# Side-chain replacements in an antibody Fv against a Listeria metal-sensing repressor

The surface this antibody Fv covers is helical and rich in lysine and arginine, with small alanines lying between the long charged side chains. It belongs to a metal-sensing transcriptional repressor from Listeria, and the sequence used may be one domain of that protein.

Target sequence: MEEKKQQAIANRFARIEGHIRKVKEMLQEGRNGSDIMVQLKAVQKALQGAEKELFKEQLIELVPEGNLKLAHEKVDAFLK

Starting Fv: VH: EVQLVQSGAEVKKPGSSVKVSCKASGGIFQAFDISWVRQAPGQGLEWMGVIETYLGKANYAQKFQGRVTITADESTSTAYMELSSLRSEDTAVYYCARIDHEDSLQVFPYWGQGTLVTVSS VL: NFMLTQPHSVSESPGKTVTISCTRSSGSIGSGFIQWYQQRPGSAPTTVIYEDDERPSGVPDRFSGSIDSSSNSASLTISGLKTEDEADYYCQSHEYSNNIFVFGGGTKLTVL

Folding the sequences together gives this model.
């Protein structure tokens, strides 16, 4: 994986980490439960986005080396 | 569905300060960063700084260190940029711009409409 | 601290191809992703290329981005030029290690 791509994904994780901390703070402050759940859903969506990008990077590394069989298996597993 | 709506145009005297607001609507404020970018008349885009709203951290371009303060108010989903010690060369359109990291890797996919700040005596 | 240098202006006829360069003054062009923005007078910029060569949804495939490490530059290429492509174009780099953003000086594209 290119270093700048690694840094970009790490930056996404840093944002997710801060967002989770905000959810914790909202709970500690006694904020409305539905507002907390909206934030938790946003965190889940952001995590799924980061996972998708990491999986795509694994596939890219396999395809340039001609490992099409392994790339196919990983795509099938991800699409589950 | 995300929109960035900025405060209206301002006319300021040299030596004063201006505080421009940027309200994020239709989205999750804690899910993205807000950058401020300015453009003097007939000139190019100039990045001023960024705030990471969920970390509460701001980073500034070296040129603006000491004169700019970028803050956020999560309860109103609003970011602010305050520029002090205004000079005539600070006359510009000031934009807020958002980093969206959910399903897009674009750096600035959303921009506010811009706020004209005129510094004149 | 680095600069991104663009030509001040370029012009070309409808239907032709234009390339706008973006040269980095220090450090590698490849150390950060390059974005390209289009701006028409009186409007905020809009993204035409991100992550060096990716197009946002709705941007026609006649817009393409590339990186050339040997010249330490990025390029925006617009083929099949249309009069609606007449605008200012900015490259932008994100330096992730310092979390700073740098814009190029901008290029005015005229379609004659």
């Amino acid at each position: 994986m290119e270093e700048k791509k690694q840094q970009a994904i790490a930056n996404r994780f840093a944002r997710i980490e801060g967002h989770i901390r905000k959810v914790k703070e909202m709970l500690q402050e006694g904020r409305n439960g539905s507002d907390i759940m909206v934030q938790l859903k946003a965190v889940q969506k952001a995590l799924q986005g980061a996972e998708k990008e990491l999986f795509k990077e694994q596939l890219i590394e396999l395809v340039p080396e001609g490992n099409l069989k392994l790339a196919h298996e990983k795509v099938d597993a991800f699409l589950k | 569905e995300v929109q960035l709506v900025q405060s209206g145009a301002e006319v300021k005297k040299p030596g004063s300060s201006v505080k421009v607001s940027c309200k994020a609507s239709g989205g999750i404020f804690q899910a993205f960063d807000i950058s401020w970018v300015r453009q003097a008349p007939g000139q190019g885009l100039e990045w001023m700084g960024v705030i990471e709203t969920y970390l509460g951290k701001a980073n500034y371009a070296q040129k603006f260190q000491g004169r700019v303060t970028i803050t956020a108010d999560e309860s109103t989903s609003t970011a602010y940029m305050e520029l002090s010690s205004l000079r005539s060369e600070d006359t510009a359109v000031y934009y807020c711009a958002r980093i969206d990291h959910e399903d897009s890797l674009q750096v600035f996919p959303y921009w506010g409409q811009g706020t004209l700040v005129t510094v004149s005596s | 601290n680095f600069m991104l240098t663009q030509p001040h202006s370029v012009s070309e006829s409808p239907g032709k191809t234009v390339t706008i360069s973006c040269t980095r003054s220090s450090g590698s062009i490849g150390s950060g992703f390059i974005q390209w923005y289009q701006q028409r007078p009186g409007s905020a910029p809009t993204t035409v290329i991100y992550e060096d060569d990716e197009r946002p949804s709705g941007v026609p495939d006649r817009f393409s981005g590339s990186i050339d490490s040997s010249s330490n530059s990025a390029s925006l290429t617009i083929s099949g030029l249309k009069t609606e492509d007449e605008a200012d174009y900015y490259c932008q780099s994100h330096e992730y290690s310092n979390n700073i953003f740098v814009f190029g000086g901008g290029t005015k594209l005229t379609v004659l």

Every structure and outcome here is a computed prediction, and none is measured at the bench. Numbering runs sequentially along each chain and follows no antibody scheme. Binder residues are marked VH or VL. Each mutant is built on and compared with the reference, the best design up to that point.

In the starting model, the VL loops cover target K4, K5 and A8. VH CDR-H3 reaches target R12, R15, K45 and E53, while CDR-H1 and CDR-H2 lie over target R15, H19, Q39 and A42.

## VL F33D

The modeled complex suggests that VL F33D loosens binding relative to the reference. In CDR-L1, the phenylalanine rests against target K4, K5 and A8. The mutant cannot be placed reliably, so its contacts are unknown. An acid might seem suited to the lysines, but their long hydrocarbon stems probably benefit from a ring to lie against. The replacement is dropped.

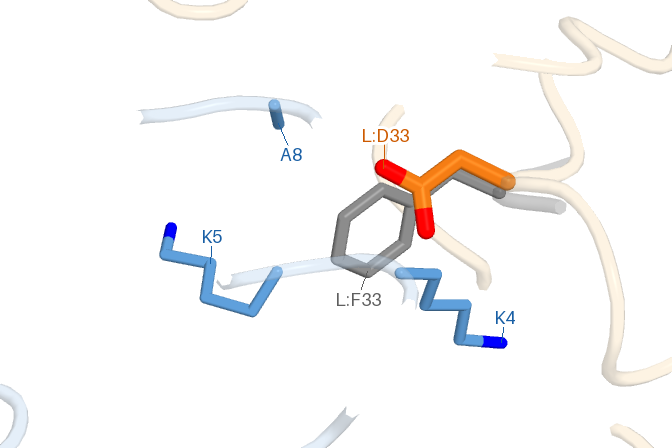
VL F33D laid onto the earlier design's pose, with the old side chain in gray, the new one in orange and target K4, K5 and A8 in blue. Here and below, any dashes link polar atoms that lie close in one sampled model; the description keeps to bonds found in a majority of the models.

## VL F33M

Under VL F33M, predicted binding to the target is severely impaired. No dependable arrangement emerges to replace the ring's contacts with target K4, K5 and A8. Methionine is nonpolar but flexible, which suggests that this site needs a flat, rigid shape as well as hydrophobicity. VL F33 stays.

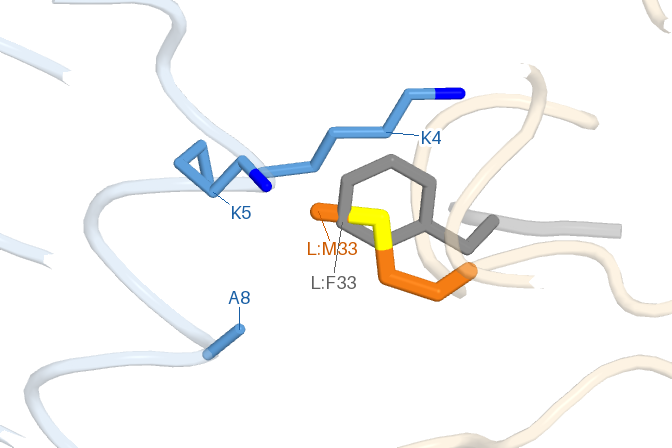
VL F33M beside target K4, K5 and A8.

## VH I28T

VH I28T is worth a look, because it is predicted to impair binding. The CDR-H1 isoleucine sits against target A42, whereas the threonine mutant has no trustworthy docked position. Threonine keeps the branched shape but is smaller and more polar, so it may cover the alanine methyl group poorly. The reference is unchanged.

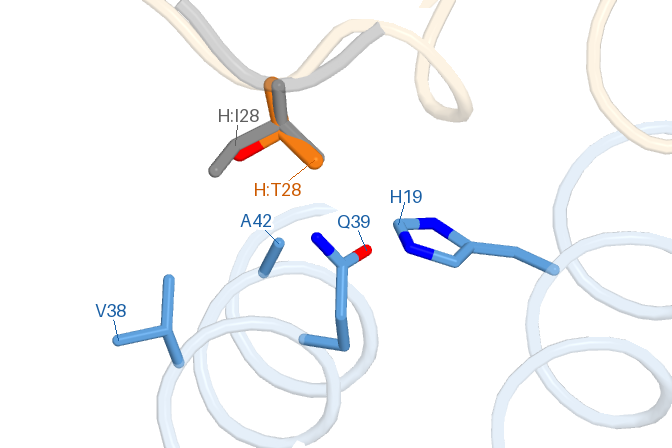
VH I28T laid onto the earlier design's pose, near target H19, V38, Q39 and A42.

## VH I28Y

The VH I28Y mutant's computed affinity is about maintained. Tyrosine keeps the contact with target A42 and extends to V38, while the framework residue VH E74 loses its salt bridge to target R31. There appears to be room for a ring here, but the wider coverage brings no net benefit, and isoleucine stays.

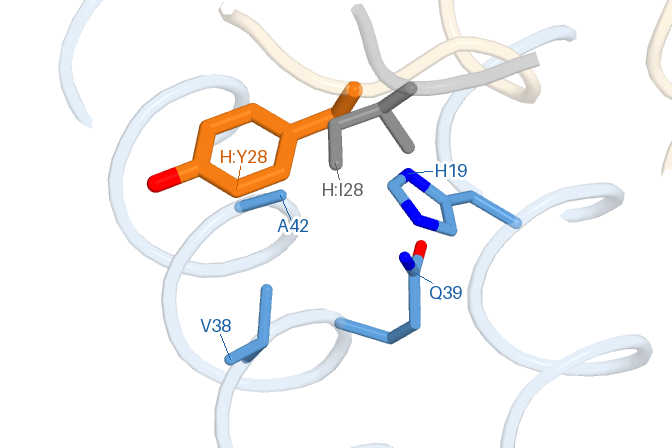
VH I28Y with target H19, V38, Q39 and A42.

## VH D33E/Y54W

The model suggests that VH D33E/Y54W leaves binding much as it is. In CDR-H1, the longer glutamate preserves the aspartate's salt bridge to target R15 and also lies against that arginine. In CDR-H2, tyrosine covers target R15, G18 and H19, but tryptophan retains only H19. The bridge from VH E74 to target R31 is lost too. Gains and losses may cancel, though neither replacement is tested alone. Neither is kept.

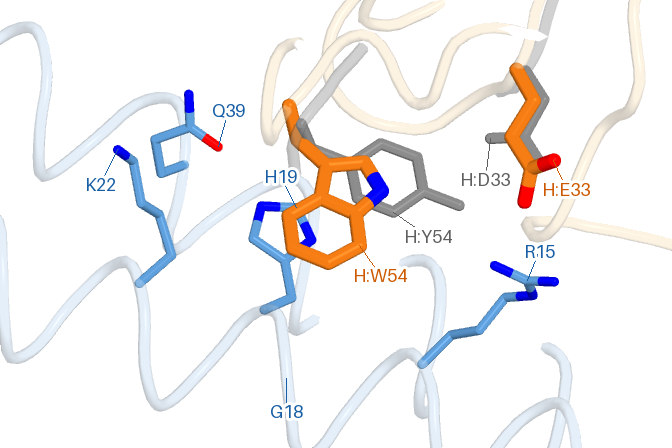
VH D33E/Y54W with the old binder laid onto the new pose, near target R15, G18, H19, K22 and Q39.

## VH E102I

With VH E102I, modeled binding is preserved. The CDR-H3 glutamate leans on target K45, while isoleucine only grazes target R12, H19, A42 and A46. VH E74 again parts from target R31. The glutamate's contact seems dispensable, but the nonpolar substitute finds no snug site, and the reference stands.

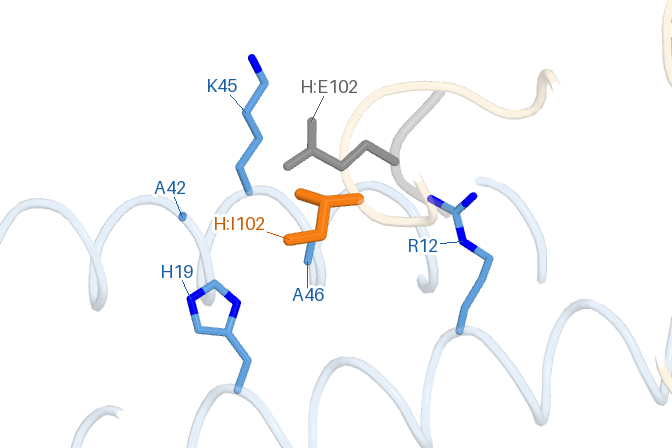
VH E102I among target R12, H19, A42, K45 and A46.

## VH I28H/I99Q

VH I28H/I99Q merits a note, because it hardly moves predicted binding. Like tyrosine, histidine at VH 28 reaches target V38 as well as A42. VH I99 in CDR-H3 has no consistent target contact, and glutamine there merely brushes target R15. The result fits the idea that this pose tolerates a ring at VH 28. The pair is not carried forward.

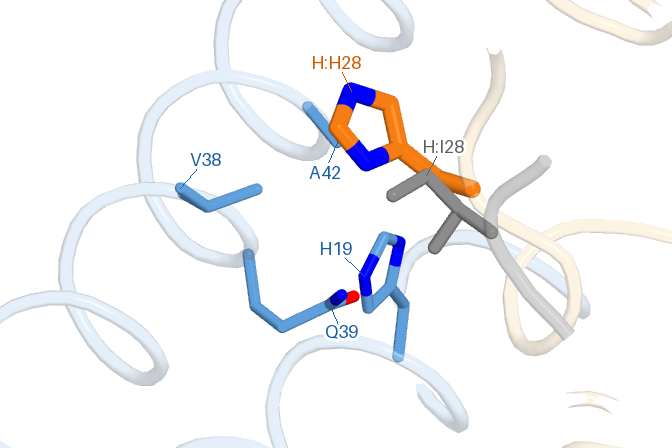
VH I28H near target H19, V38, Q39 and A42.

## VL G32S

The VL G32S mutant's predicted affinity increases. Glycine and serine at this CDR-L1 position both make only glancing contact with target K4. The bridge from VH E74 to target R31 disappears, as it also does in several neutral mutants, so the contacts do not explain the gain. Serine restricts the backbone more than glycine and might steady the loop next to VL F33. This mutant becomes the reference.

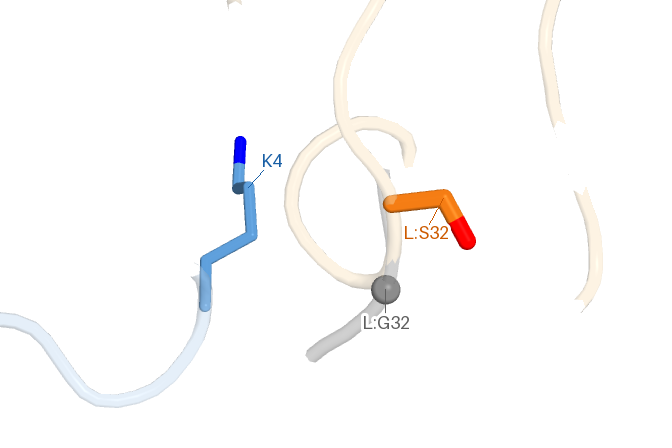
VL G32S next to target K4.

## VL Y96N

The modeled complex suggests that VL Y96N makes little difference to binding compared with the new reference. The CDR-L3 tyrosine now lies against target A8 and N11, and asparagine exchanges that packing for a hydrogen bond to N11. Two amides pair readily, and the trade appears to be about even. Tyrosine remains in the reference.

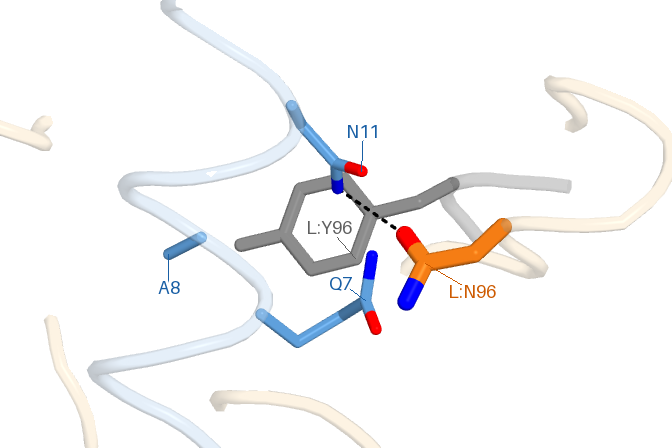
VL Y96N with target Q7, A8 and N11.

## VH A31F

Under VH A31F, computed binding is impaired. The CDR-H1 alanine fits against target A42, but phenylalanine meets target H19 instead. VH I28 loses its contact with target K41 and VH Q30 its packing against target Q39, although VH E74 gains a salt bridge to target K22. The ring is probably too bulky for the alanine's place and displaces the surrounding loop. Alanine stays.

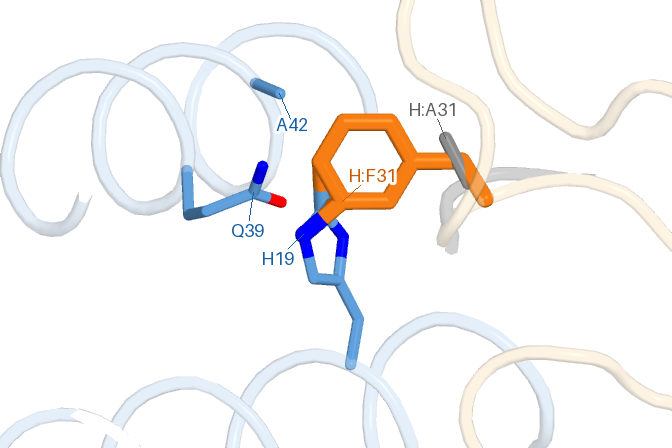
VH A31F with the old binder laid onto the new pose, near target H19, Q39 and A42.

## VL F33W

VL F33W deserves attention, because it sharply weakens predicted binding. Phenylalanine still covers target K4, K5 and A8 in the reference, and the tryptophan mutant yields no reliable complex. Aromatic character alone is apparently insufficient. Together with the aspartate and methionine results, this points to a site matched to phenylalanine's size and shape. The replacement is dropped.

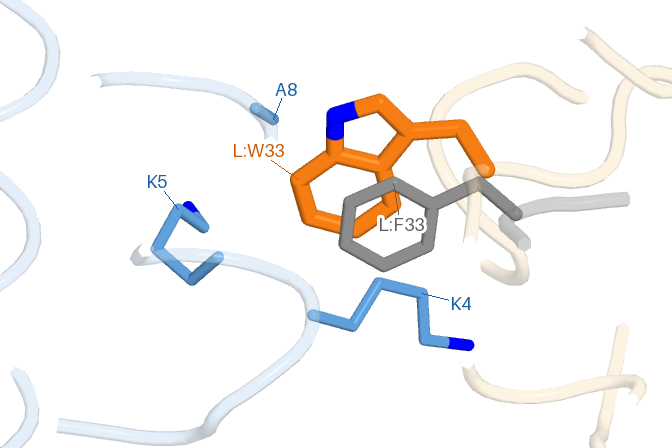
VL F33W beside target K4, K5 and A8.

## VH I28Y on the VL G32S background

With VL G32S present, the VH I28Y mutant's expected affinity decreases. Isoleucine in this reference touches target K41, A42 and K45. Tyrosine keeps K41 and A42 but gives up K45, while VH L105 picks up target A8. The same replacement is neutral on the starting design, perhaps because isoleucine has less contact to lose there. Tolerance on one background need not transfer to another. VH I28 stays.

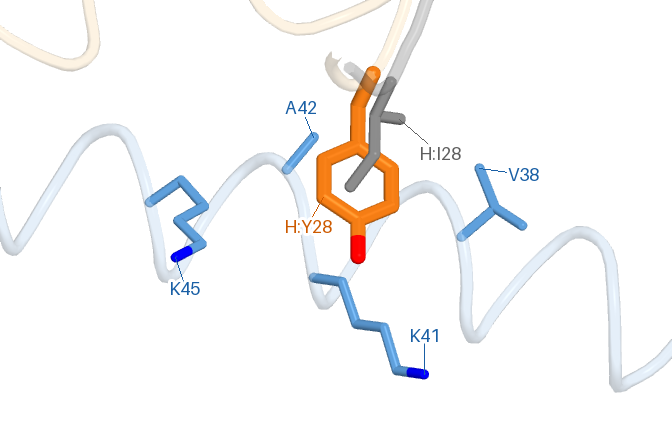
VH I28Y with target V38, K41, A42 and K45.

## VH L105W

The model suggests that VH L105W tightens binding relative to the reference. The CDR-H3 leucine contacts target K5, R12 and E53, whereas tryptophan spans target A8, I9, R12 and E53. Elsewhere, VL E51 gains packing against target K5, VL F33 loses target A8, and VH H101 loses its backbone hydrogen bond to target R12. The broad indole plausibly outweighs these losses by covering nonpolar helix surface alongside an arginine. This mutant becomes the reference.

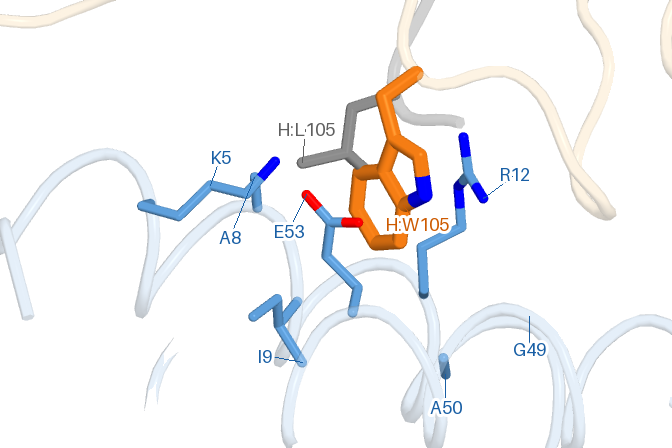
VH L105W among target K5, A8, I9, R12, G49, A50 and E53.

## VH Q106E/VL Y96N

Under VH Q106E/VL Y96N, predicted binding is improved. Neither glutamine nor glutamate at VH 106, in CDR-H3, holds a stable target contact. Asparagine at VL 96 keeps the tyrosine's packing against target N11 and adds a hydrogen bond to target R15.

The wider interface also shifts. VH L55 meets target K22, VH H101 meets target A46, and VH E74 forms a hydrogen bond to target Q39, while VH Y54 leaves target R15, G18 and K22. The added negative charge may suit this basic surface at a distance, and an amide oxygen is a natural acceptor for arginine. However, VL Y96N alone is neutral on an earlier reference and VH Q106E is not tested alone, so the gain belongs to the pair. Both enter the reference.

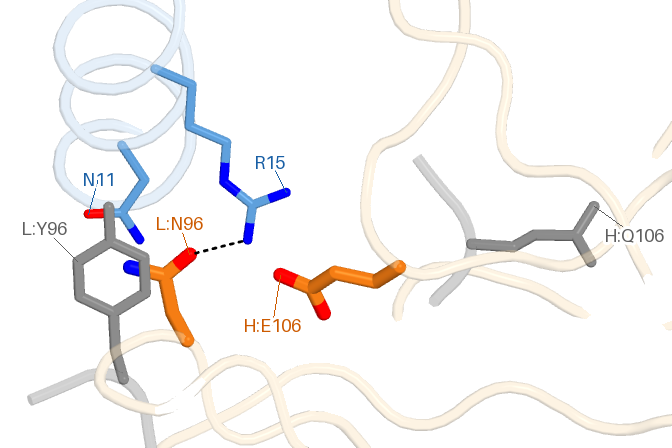
VH Q106E/VL Y96N with target N11 and R15.

## VH W105L

The reversion VH W105L is worth a look, because it leaves modeled binding about level. In the current reference, tryptophan lies against target R12 and R15, a different footprint from its earlier one. Leucine covers both and adds target N11. VH E102 gains a backbone hydrogen bond to target R12, while VL N96 loses its bond to target R15. Tryptophan's earlier advantage thus seems to depend on its surroundings. With no gain from reverting, the reference keeps VH W105.

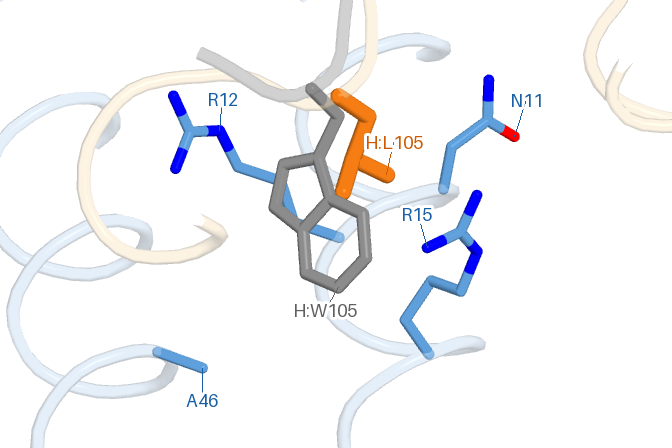
VH W105L near target N11, R12, R15 and A46.

## VH H101L/W105L

The VH H101L/W105L mutant's predicted affinity is roughly maintained. Histidine at VH 101 rests on target A46, while leucine only skims target R12, R15 and A46. Leucine at VH 105 again covers target N11, R12 and R15, and VH E102 again gains its backbone bond to R12.

Target R15 changes partners, losing hydrogen bonds from VL N96 and VL N99 but gaining one from VH Y54 and packing from VH E52. This compensation may account for the even result. The reference is unchanged.

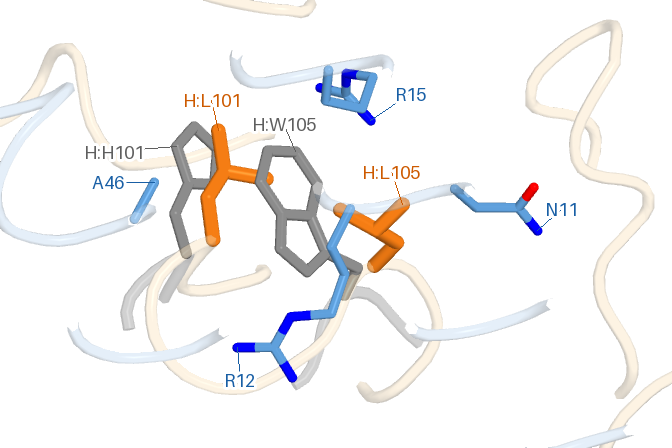
VH H101L/W105L with target N11, R12, R15 and A46.

## VH I28V/W105E

The modeled complex suggests that VH I28V/W105E loosens binding. Valine at VH 28 keeps target A42 and trades K41 for K45. Glutamate at VH 105 still touches target R12 and replaces the tryptophan's packing against R15 with a salt bridge. VH Y54 gains a hydrogen bond to the backbone of target R15, but VL N99 loses its bond to that residue and VH L55 leaves target K22. The new charge pair may not repay the lost nonpolar surface, although the cost cannot be assigned to either replacement. Both are dropped.

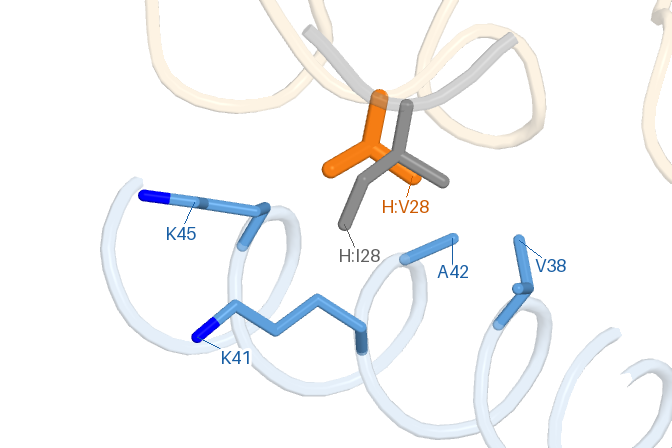
VH I28V beside target V38, K41, A42 and K45.

## VH L105W/Q106E with VL G32S/Y96N

The best design overall carries VH L105W/Q106E and VL G32S/Y96N. It is predicted to bind far better than the starting Fv, and its interface is modeled with confidence.

Final Fv: VH: EVQLVQSGAEVKKPGSSVKVSCKASGGIFQAFDISWVRQAPGQGLEWMGVIETYLGKANYAQKFQGRVTITADESTSTAYMELSSLRSEDTAVYYCARIDHEDSWEVFPYWGQGTLVTVSS VL: NFMLTQPHSVSESPGKTVTISCTRSSGSIGSSFIQWYQQRPGSAPTTVIYEDDERPSGVPDRFSGSIDSSSNSASLTISGLKTEDEADYYCQSHENSNNIFVFGGGTKLTVL

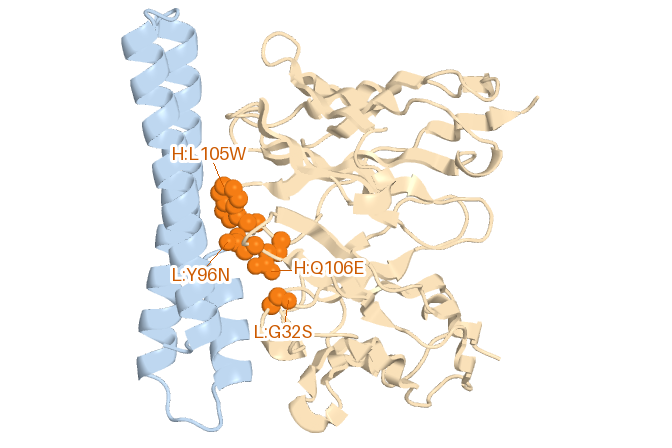
The whole final complex, with the target in pale blue, the binder in pale orange and the side chains that differ from the start as orange spheres.

## What this target wants from a binder

The predictions most clearly favor phenylalanine at VL 33, laid across target K4, K5 and A8. Around it, the acids VL E51 and VL D52 pair with target K5 and K4, respectively. Serine is preferred to glycine at VL 32, and in the final model it joins VL G30 in backbone hydrogen bonding to target K4.

At target R12 and R15, the favored designs combine nonpolar cover with polar partners. Tryptophan at VH 105 supplies the cover, and leucine does about as well once VH Q106E/VL Y96N, favored as a pair, is present. VH D33 forms a salt bridge to target R15, while VL N96 and VL N99 hydrogen-bond to it. Near target A42, the models favor a small alanine at VH 31 and isoleucine at VH 28, which no tested alternative surpasses. VH 101 and VH 102 appear more forgiving.

The predictions argue against aspartate, methionine or tryptophan at VL 33, a bulky ring at VH 31, threonine at VH 28 (or tyrosine once VL S32 is present), and the VH I28V/W105E combination. Although this surface is basic, neither mutant that trades an aromatic side chain for an acid is predicted to benefit. The favored arrangement keeps nonpolar packing against the lysines and arginines and places acids and amides beside it.